Student: The target is a DUF3846 domain-containing protein from Eubacteriales, with this sequence: MSNENKIRILYVQPGKYPEERFVSNELHPLQQLVGGYMQAVYPWSKDKVALVCNDSGKVDGLPLNRYIEDYDVIAGNFFICGFSVEEFCSLTDKQFRYYEKLFRDPELFLPTPIGIMPMKCTPDQYKRLMQERNTANRGER

The starting nanobody, numbered sequentially, is: EVQLVESGGGVVQPGGSLRLSCVASRISSNFLNVAWYRQTPGNQRDWLATILSGDIIMYADSVKGRFTVSRDNAKNTVYLQMNSLRPEDTALYYCRDWIGRYWGQGTLVTVSS

The predicted pose of the binder on its target:
């Protein structure tokens, strides 16, 4: 039984500020955070942290969340955790503070002639602008 | 659900080489994160090596310098190249999906004259 096997993670949702979570380090609880099967990516080579997201989030049309410099945009909820040689582990205090700051502001993704561009915003701005975009896409209802 | 299948085991003389394969059956496994283990009867599985999707590779001290892990994403395959094999490397070798924690059925490596 793994009720005491919790890890400290940074949880990042589209349109929201990141939040601290303590979750069971088990397959199903971790999958629930991202809404399906997981994929892990490792964009920061100098740090032992993983970014864990939905493995089909873009194909499934999940909302774009944050742009990761020199990697890609992430769709859907994701979390940041540490890793060892065999498993995920807790973020240290230093890691948590760094990534909390890095992912502080929500991002809205706008199409431009040169591609999709992230725009940082507050949660209130994100909500308002997403509502305006959705209304325009449905043809003025 | 991910299924992993190991292959490439066999009988080899000491000092010889073998390459094991671990093939994933799902298309979504383009971001394979695989750990290799081995097991002898009556003992726990020993971790040998890990390869993560970001080209992060880690080895147990007991095999560093002799074993090399690599991947071919086009084939959804991870390889374990084993060189300078010794009789104590005789074991059942497993790959494990690092994220999903799914085990294969194993492939037997026997190092003997």
């Amino acid at each position: 039984m793994s009720n005491e096997n919790k890890i400290r993670i940074l949880y990042v949702q589209p349109g929201k500020y990141p939040e601290e979570r303590f979750v069971s380090n088990e397959l199903h609880p971790l999958q629930q955070l991202v809404g399906g099967y997981m994929q892990a990516v490792y964009p920061w080579s100098k740090d032992k942290v993983a970014l864990v997201c939905n493995d089909s989030g873009k194909v499934d049309g999940l909302p774009l969340n944050r742009y990761i410099e020199d990697y890609d945009v992430i769709a859907g909820n994701f979390f940041i955790c540490g890793f060892s040689v065999e498993e995920f582990c807790s973020l240290t205090d230093k890691q948590f503070r760094y990534y909390e700051k890095l992912f502080r502001d929500p991002e809205l993704f706008l199409p431009t002639p040169i591609g999709i561009m992230p725009m940082k915003c507050t949660p209130d701005q994100y909500k308002r602008l997403m509502q305006e975009r959705n209304t325009a896409n449905r043809g003025e209802r | 659900e991910v299924q992993l299948v190991e292959s490439g085991g066999g009988v080899v003389q000491p000092g010889g080489s073998l390459r094991l394969s671990c093939v994933a059956s799902r298309i979504s496994s383009n971001f394979l994160n695989v750990a290799w283990y081995r097991q002898t009867p009556g003992n726990q599985r020993d971790w040998l090596a890990t390869i993560l999707s970001g080209d992060i590779i880690m080895y147990a001290d007991s095999v560093k310098g002799r074993f090399t892990v690599s991947r071919d994403n086009a084939k959804n395959t991870v390889y374990l190249q084993m060189n300078s094999l010794r009789p104590e490397d005789t074991a059942l070798y497993y790959c494990r999906d690092w994220i999903g924690r799914y085990w294969g059925q194993g492939t037997l490596v026997t190092v003997s004259s």

All structures and binding effects here are computed rather than measured.

Does predicted binding rise after the binder mutation I56V?

Tutor: No, it stays about flat. In CDR2, I56 rests against the target's Y42. Valine, one carbon smaller, keeps that contact and also meets the target's F83, while the binder's R101 loses its salt bridge to the target's E26. Either branched hydrophobic side chain seems to serve, and I56 stays.

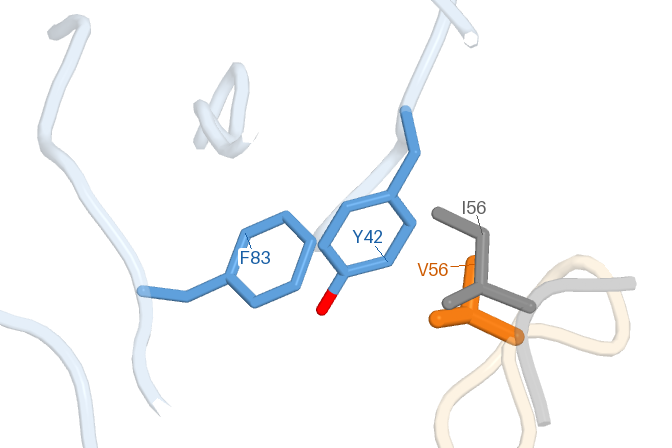
I56V beside the target's Y42 and F83, with the old side chain gray, the new one orange and target residues blue. Dashes in these pictures mark polar contacts in a single prediction; the text goes by what most predictions agree on, which may be fewer bonds.

Student: Relative to the best design so far, is the M58L variant a tighter or a looser binder?

Tutor: Neither; predicted affinity is about the same. This CDR2 methionine lies against the target's F83 and V85, whereas leucine reaches only V85. Touching F83 from here appears dispensable, but the mutation is not kept.

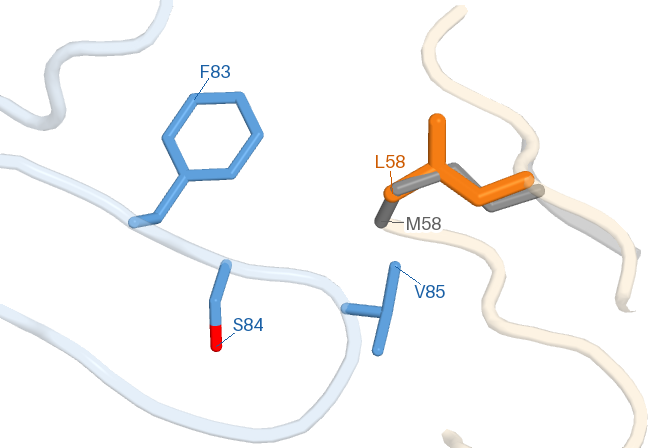
M58L with the target's F83, S84 and V85.

Student: Would you rate F31S with L52W as positive, negative or null for affinity?

Tutor: Strongly negative, by prediction. F31 in CDR1 normally leans on the target's Q39, and L52 in CDR2 on its Y42 and F83. Serine offers less surface and tryptophan may crowd its neighbours, but the variant cannot be placed reliably, and neither mutation can be blamed alone.

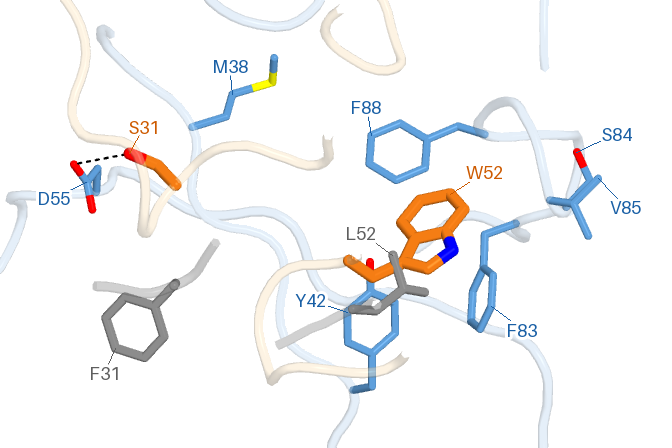
F31S and L52W amid target residues including M38, Y42, D55 and F83.

Student: Say we put T50M into the binder. Gain, loss or no real change?

Tutor: A large predicted loss. T50 in CDR2 hydrogen-bonds to the backbone of the target's V85. Methionine touches V85 but has no hydroxyl to make that bond, and the binder's framework residues Y37 and W47 lose their hold on the target's E86. New contacts elsewhere, including the binder's S53 against the target's Y42, apparently cannot compensate.

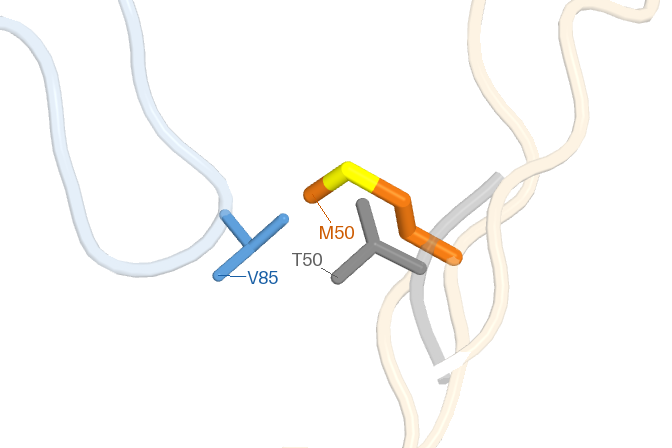
T50M next to the target's V85.

Student: Does binding rise with L52F and I56H together?

Tutor: No, it is predicted to fall sharply. Both original CDR2 side chains sit against the target's Y42, with L52 also meeting its F83. Two rings may fit poorly where two aliphatic groups were, though there is no dependable structure to confirm that.

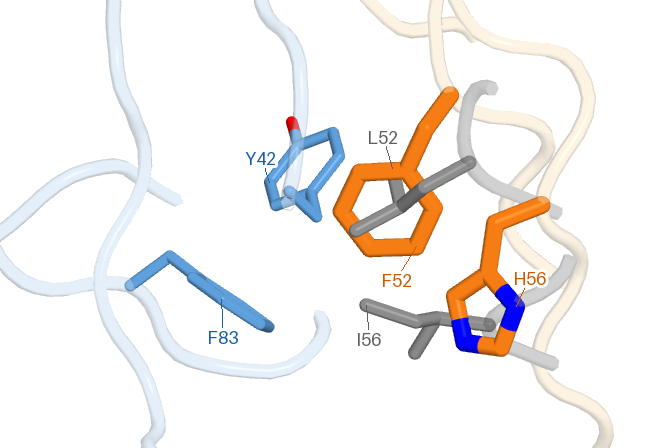
L52F and I56H near the target's Y42 and F83.

Student: Is a variant carrying T50W and W98H tighter or looser than the best design so far?

Tutor: Much looser, as modelled. W98 in CDR3 spreads over the target's F83, E86, E87 and F88 and hydrogen-bonds to the E86 backbone. Histidine is smaller and more polar, while tryptophan at 50 replaces the hydroxyl that bonds to the target's V85 with a bulky ring. Either could hurt, and the new contacts are uncertain.

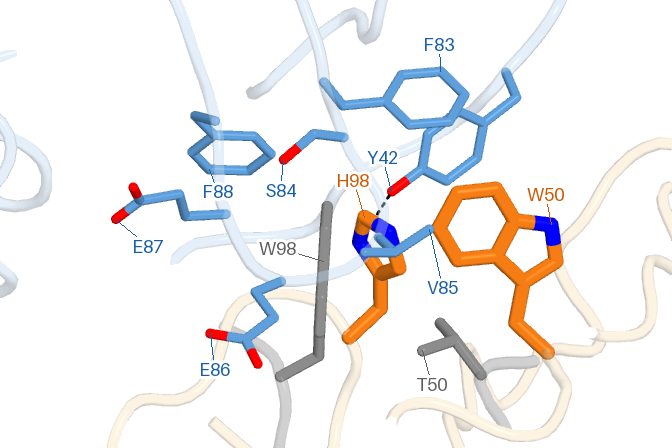
T50W and W98H with the target's Y42 and F83 through F88.

Student: How would you rate L52I plus R96L for affinity?

Tutor: Very negative, the predictions suggest. Isoleucine moves the branch point of the side chain lying on the target's Y42 and F83. R96 in CDR3 only grazes the target's E86, but leucine removes a positive charge near that acidic residue. No trustworthy arrangement emerges, so the cause stays open.

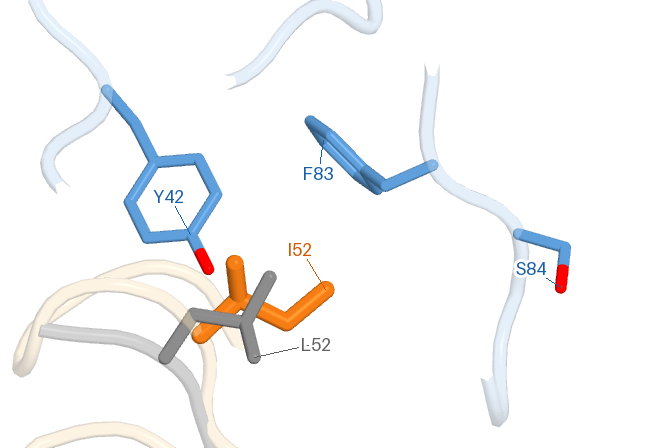
L52I, with the variant laid onto the earlier design's pose, beside the target's Y42, F83 and S84.

Student: Suppose we make L52F alone. Gain, loss or no real change?

Tutor: A predicted loss. Phenylalanine still meets the target's Y42 and F83, and the binder picks up contacts with the target's V41 and K48. However, the binder's W98 loses its bond to the target's E86 backbone, and R101 its salt bridge. The larger ring may shift the fit, so L52 stays.

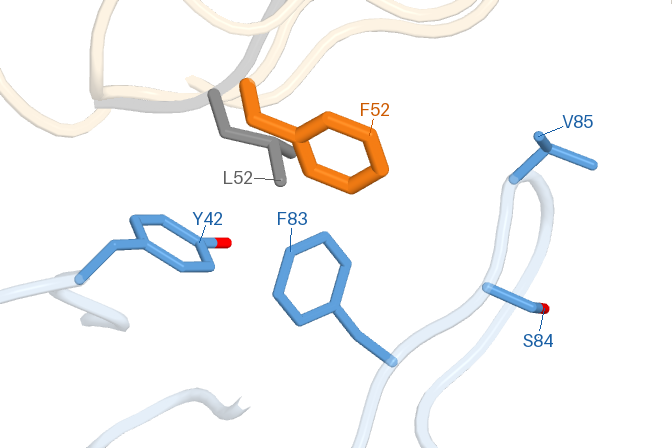
L52F with the target's Y42, F83, S84 and V85.

Student: Does binding rise after N33I?

Tutor: No, it is expected to fall. N33 in CDR1 hydrogen-bonds to the target's Y42. Isoleucine cannot, and settles against the target's F88 instead, while the binder's I99 parts from the target's M38. A hydrophobic contact seems a poor substitute for the polar one.

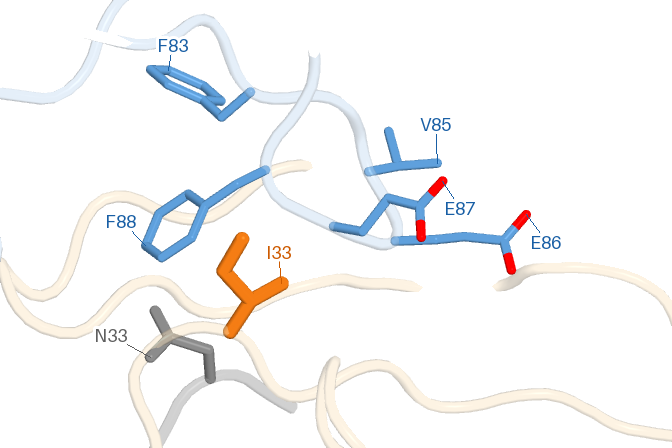
N33I, with the old binder laid onto the new pose, near target residues including F83, E86 and F88.

Student: Against the best design so far, is N33Y tighter or looser?

Tutor: Far looser in the prediction. Tyrosine rests on the target's A40, and the hydrogen bond to its Y42 is again missing. Tyrosine has a hydroxyl, but its long, rigid ring probably cannot put that group where the amide was.

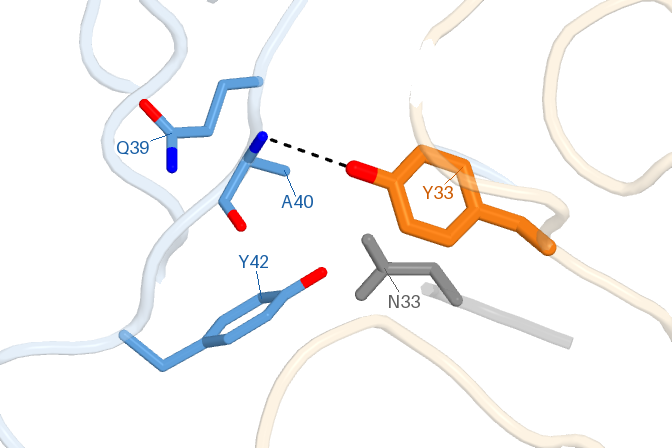
N33Y beside the target's Q39, A40 and Y42.

Student: Is R101K positive, negative or null for affinity?

Tutor: Positive, by prediction. At this CDR3 position, lysine keeps arginine's hydrogen bond to the backbone of the target's N25, but its salt bridge goes to the target's E87 instead of E26. That pairing may suit the shorter side chain, and the gain comes even though the binder's W98 loses its bond to the target's E86 backbone. This becomes the best design so far.

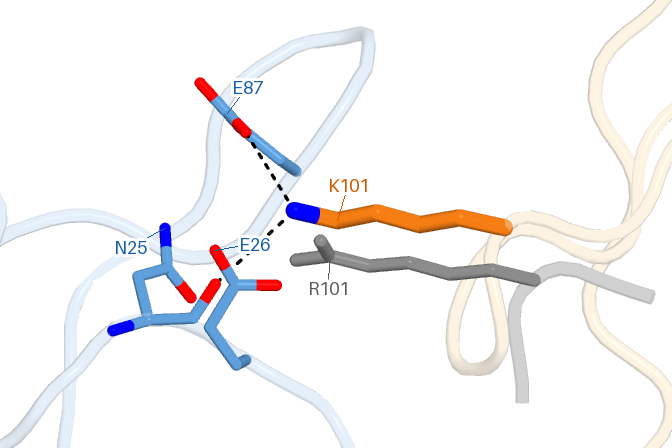
R101K with the target's N25, E26 and E87.

Student: Say we add W98F to that. Gain, loss or no real change?

Tutor: A computed gain. With K101 present, W98 covers the target's F83 and V85 through F88, bonding to the V85 backbone. Phenylalanine gives up V85 but keeps the rest, and the binder's W47 now bonds to that backbone. A smaller aromatic ring may sit more comfortably against this loop. W98F is carried forward with R101K.

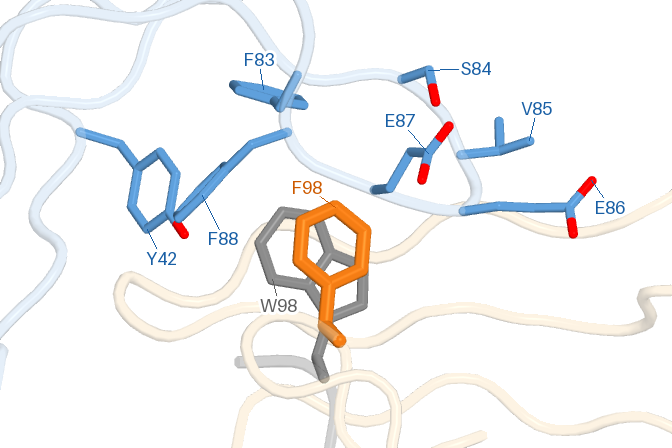
W98F against the target's Y42 and F83 through F88.

Student: Does binding rise after R26H and F98L?

Tutor: No, modelled binding drops steeply. R26 in CDR1 lies against the target's Y37, which histidine hardly reaches. Leucine at 98 keeps only the target's E86, letting go of F83, E87 and F88, and the binder's W47 loses its new hydrogen bond. Losing the ring plausibly matters, but R26H may contribute too.

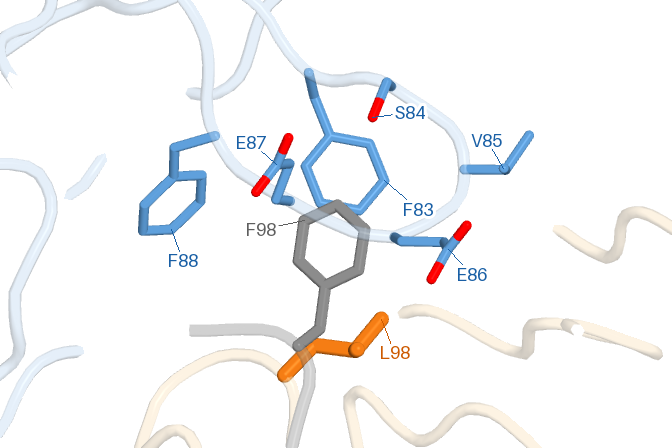
F98L with the target's F83 through F88.

Student: Compared with the best design so far, is T50V tighter or looser?

Tutor: Predicted to be looser. Valine has nearly threonine's shape, with a methyl replacing the hydroxyl. It loses the bond to the target's V85 backbone and scarcely meets that residue, while the binder's N30 and I56 slip off the target's Q39 and F83, respectively. Together with T50M, this suggests the hydroxyl itself matters.

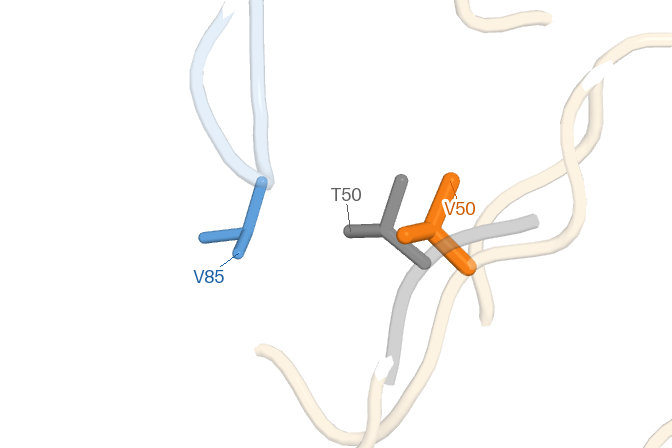
T50V beside the target's V85.

Student: How would you rate N30S?

Tutor: Most likely null, on the prediction. N30 in CDR1 rests on the target's Q39, whereas serine hydrogen-bonds to its D55. One contact seems to offset the other, and N30 is retained.

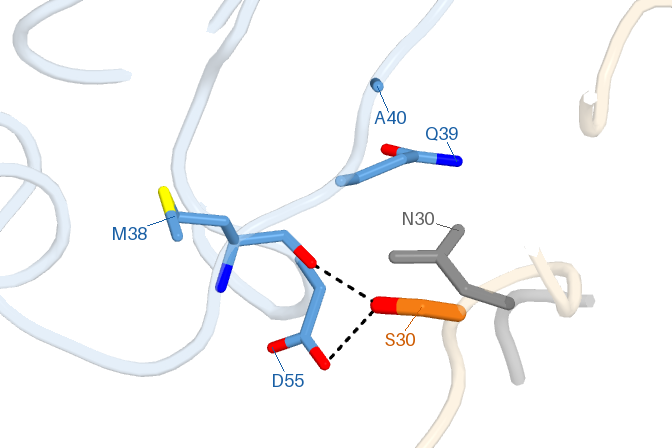
N30S among the target's M38, Q39, A40 and D55.

Student: Suppose we introduce F98S. Gain, loss or no real change?

Tutor: A large computed loss. Where phenylalanine covers the target's F83, E86, E87 and F88, serine merely brushes the two glutamates. The binder's I56 also leaves the target's F83. This single mutation supports the idea that position 98 needs a broad side chain against the loop.

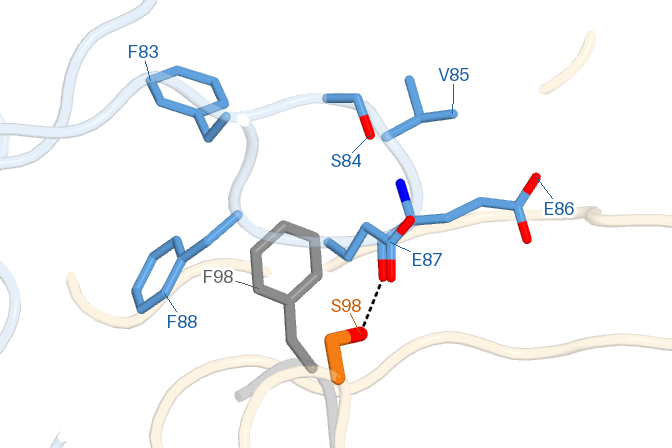
F98S facing the target's F83 through F88.

Student: Does binding rise after Y102M?

Tutor: No, it is predicted to stay level. Y102 in CDR3 touches L27 in a target helix, and methionine finds no lasting partner. Meanwhile the binder's F31 replaces N30 against the target's Q39. The tyrosine contact appears to contribute little, though Y102 stays.

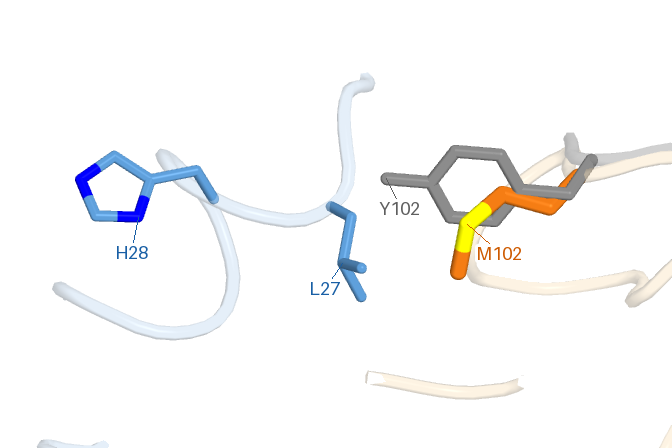
Y102M near the target's L27 and H28.

Student: Is a variant with N33Q and G100S tighter or looser than the best design so far?

Tutor: Tighter, as modelled. By now N33 only skims the target's Y42. Glutamine carries the same amide one carbon farther out, lies against Y42, and hydrogen-bonds to both Y42 and the target's A40 backbone. In CDR3, serine at 100 rests on the target's L27, which glycine hardly meets. Either mutation could explain the gain, and both are kept.

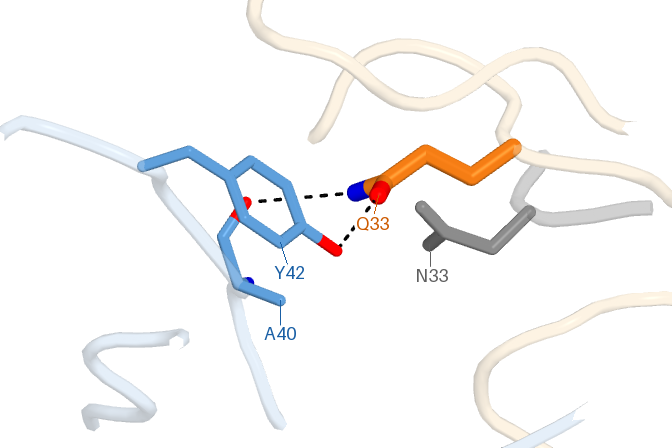
N33Q with the target's A40 and Y42.

Student: Which design comes out best overall?

Tutor: The one carrying N33Q, W98F, G100S and R101K, which is predicted to bind far better than the start, with a confidently modelled interface. Its sequence is: EVQLVESGGGVVQPGGSLRLSCVASRISSNFLQVAWYRQTPGNQRDWLATILSGDIIMYADSVKGRFTVSRDNAKNTVYLQMNSLRPEDTALYYCRDFISKYWGQGTLVTVSS

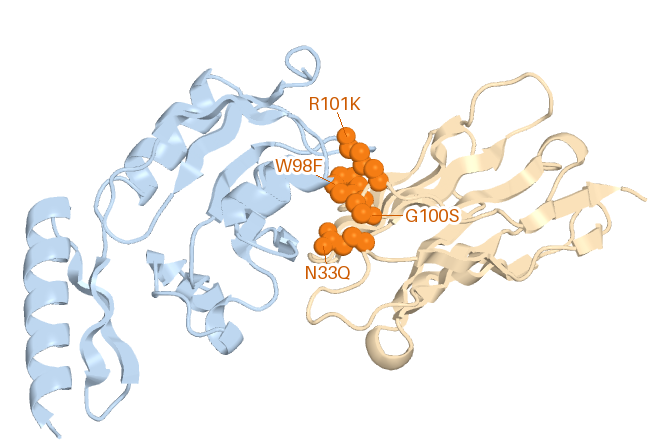
The whole final complex, with the target pale blue, the binder pale orange and side chains that differ from the start as orange spheres.

Student: What does this target want from a binder?

Tutor: The predictions favor a close fit to the target's loop from F83 to F88 and to its Y42. On the binder, that means an aromatic ring at 98, preferably phenylalanine, and threonine's hydroxyl at 50 for the target's V85 backbone, with framework Y37 and W47 against the target's E86. They also favor leucine at 52 and lysine at 101, which reaches the target's E87. An amide suits position 33, with glutamine doing best in the company of serine at 100.

Binder positions 30, 56, 58 and 102 tolerate the single mutations tried, without predicted benefit. The changes to avoid are rings at 52, isoleucine or tyrosine at 33, losing the hydroxyl at 50, and shrinking 98 below phenylalanine.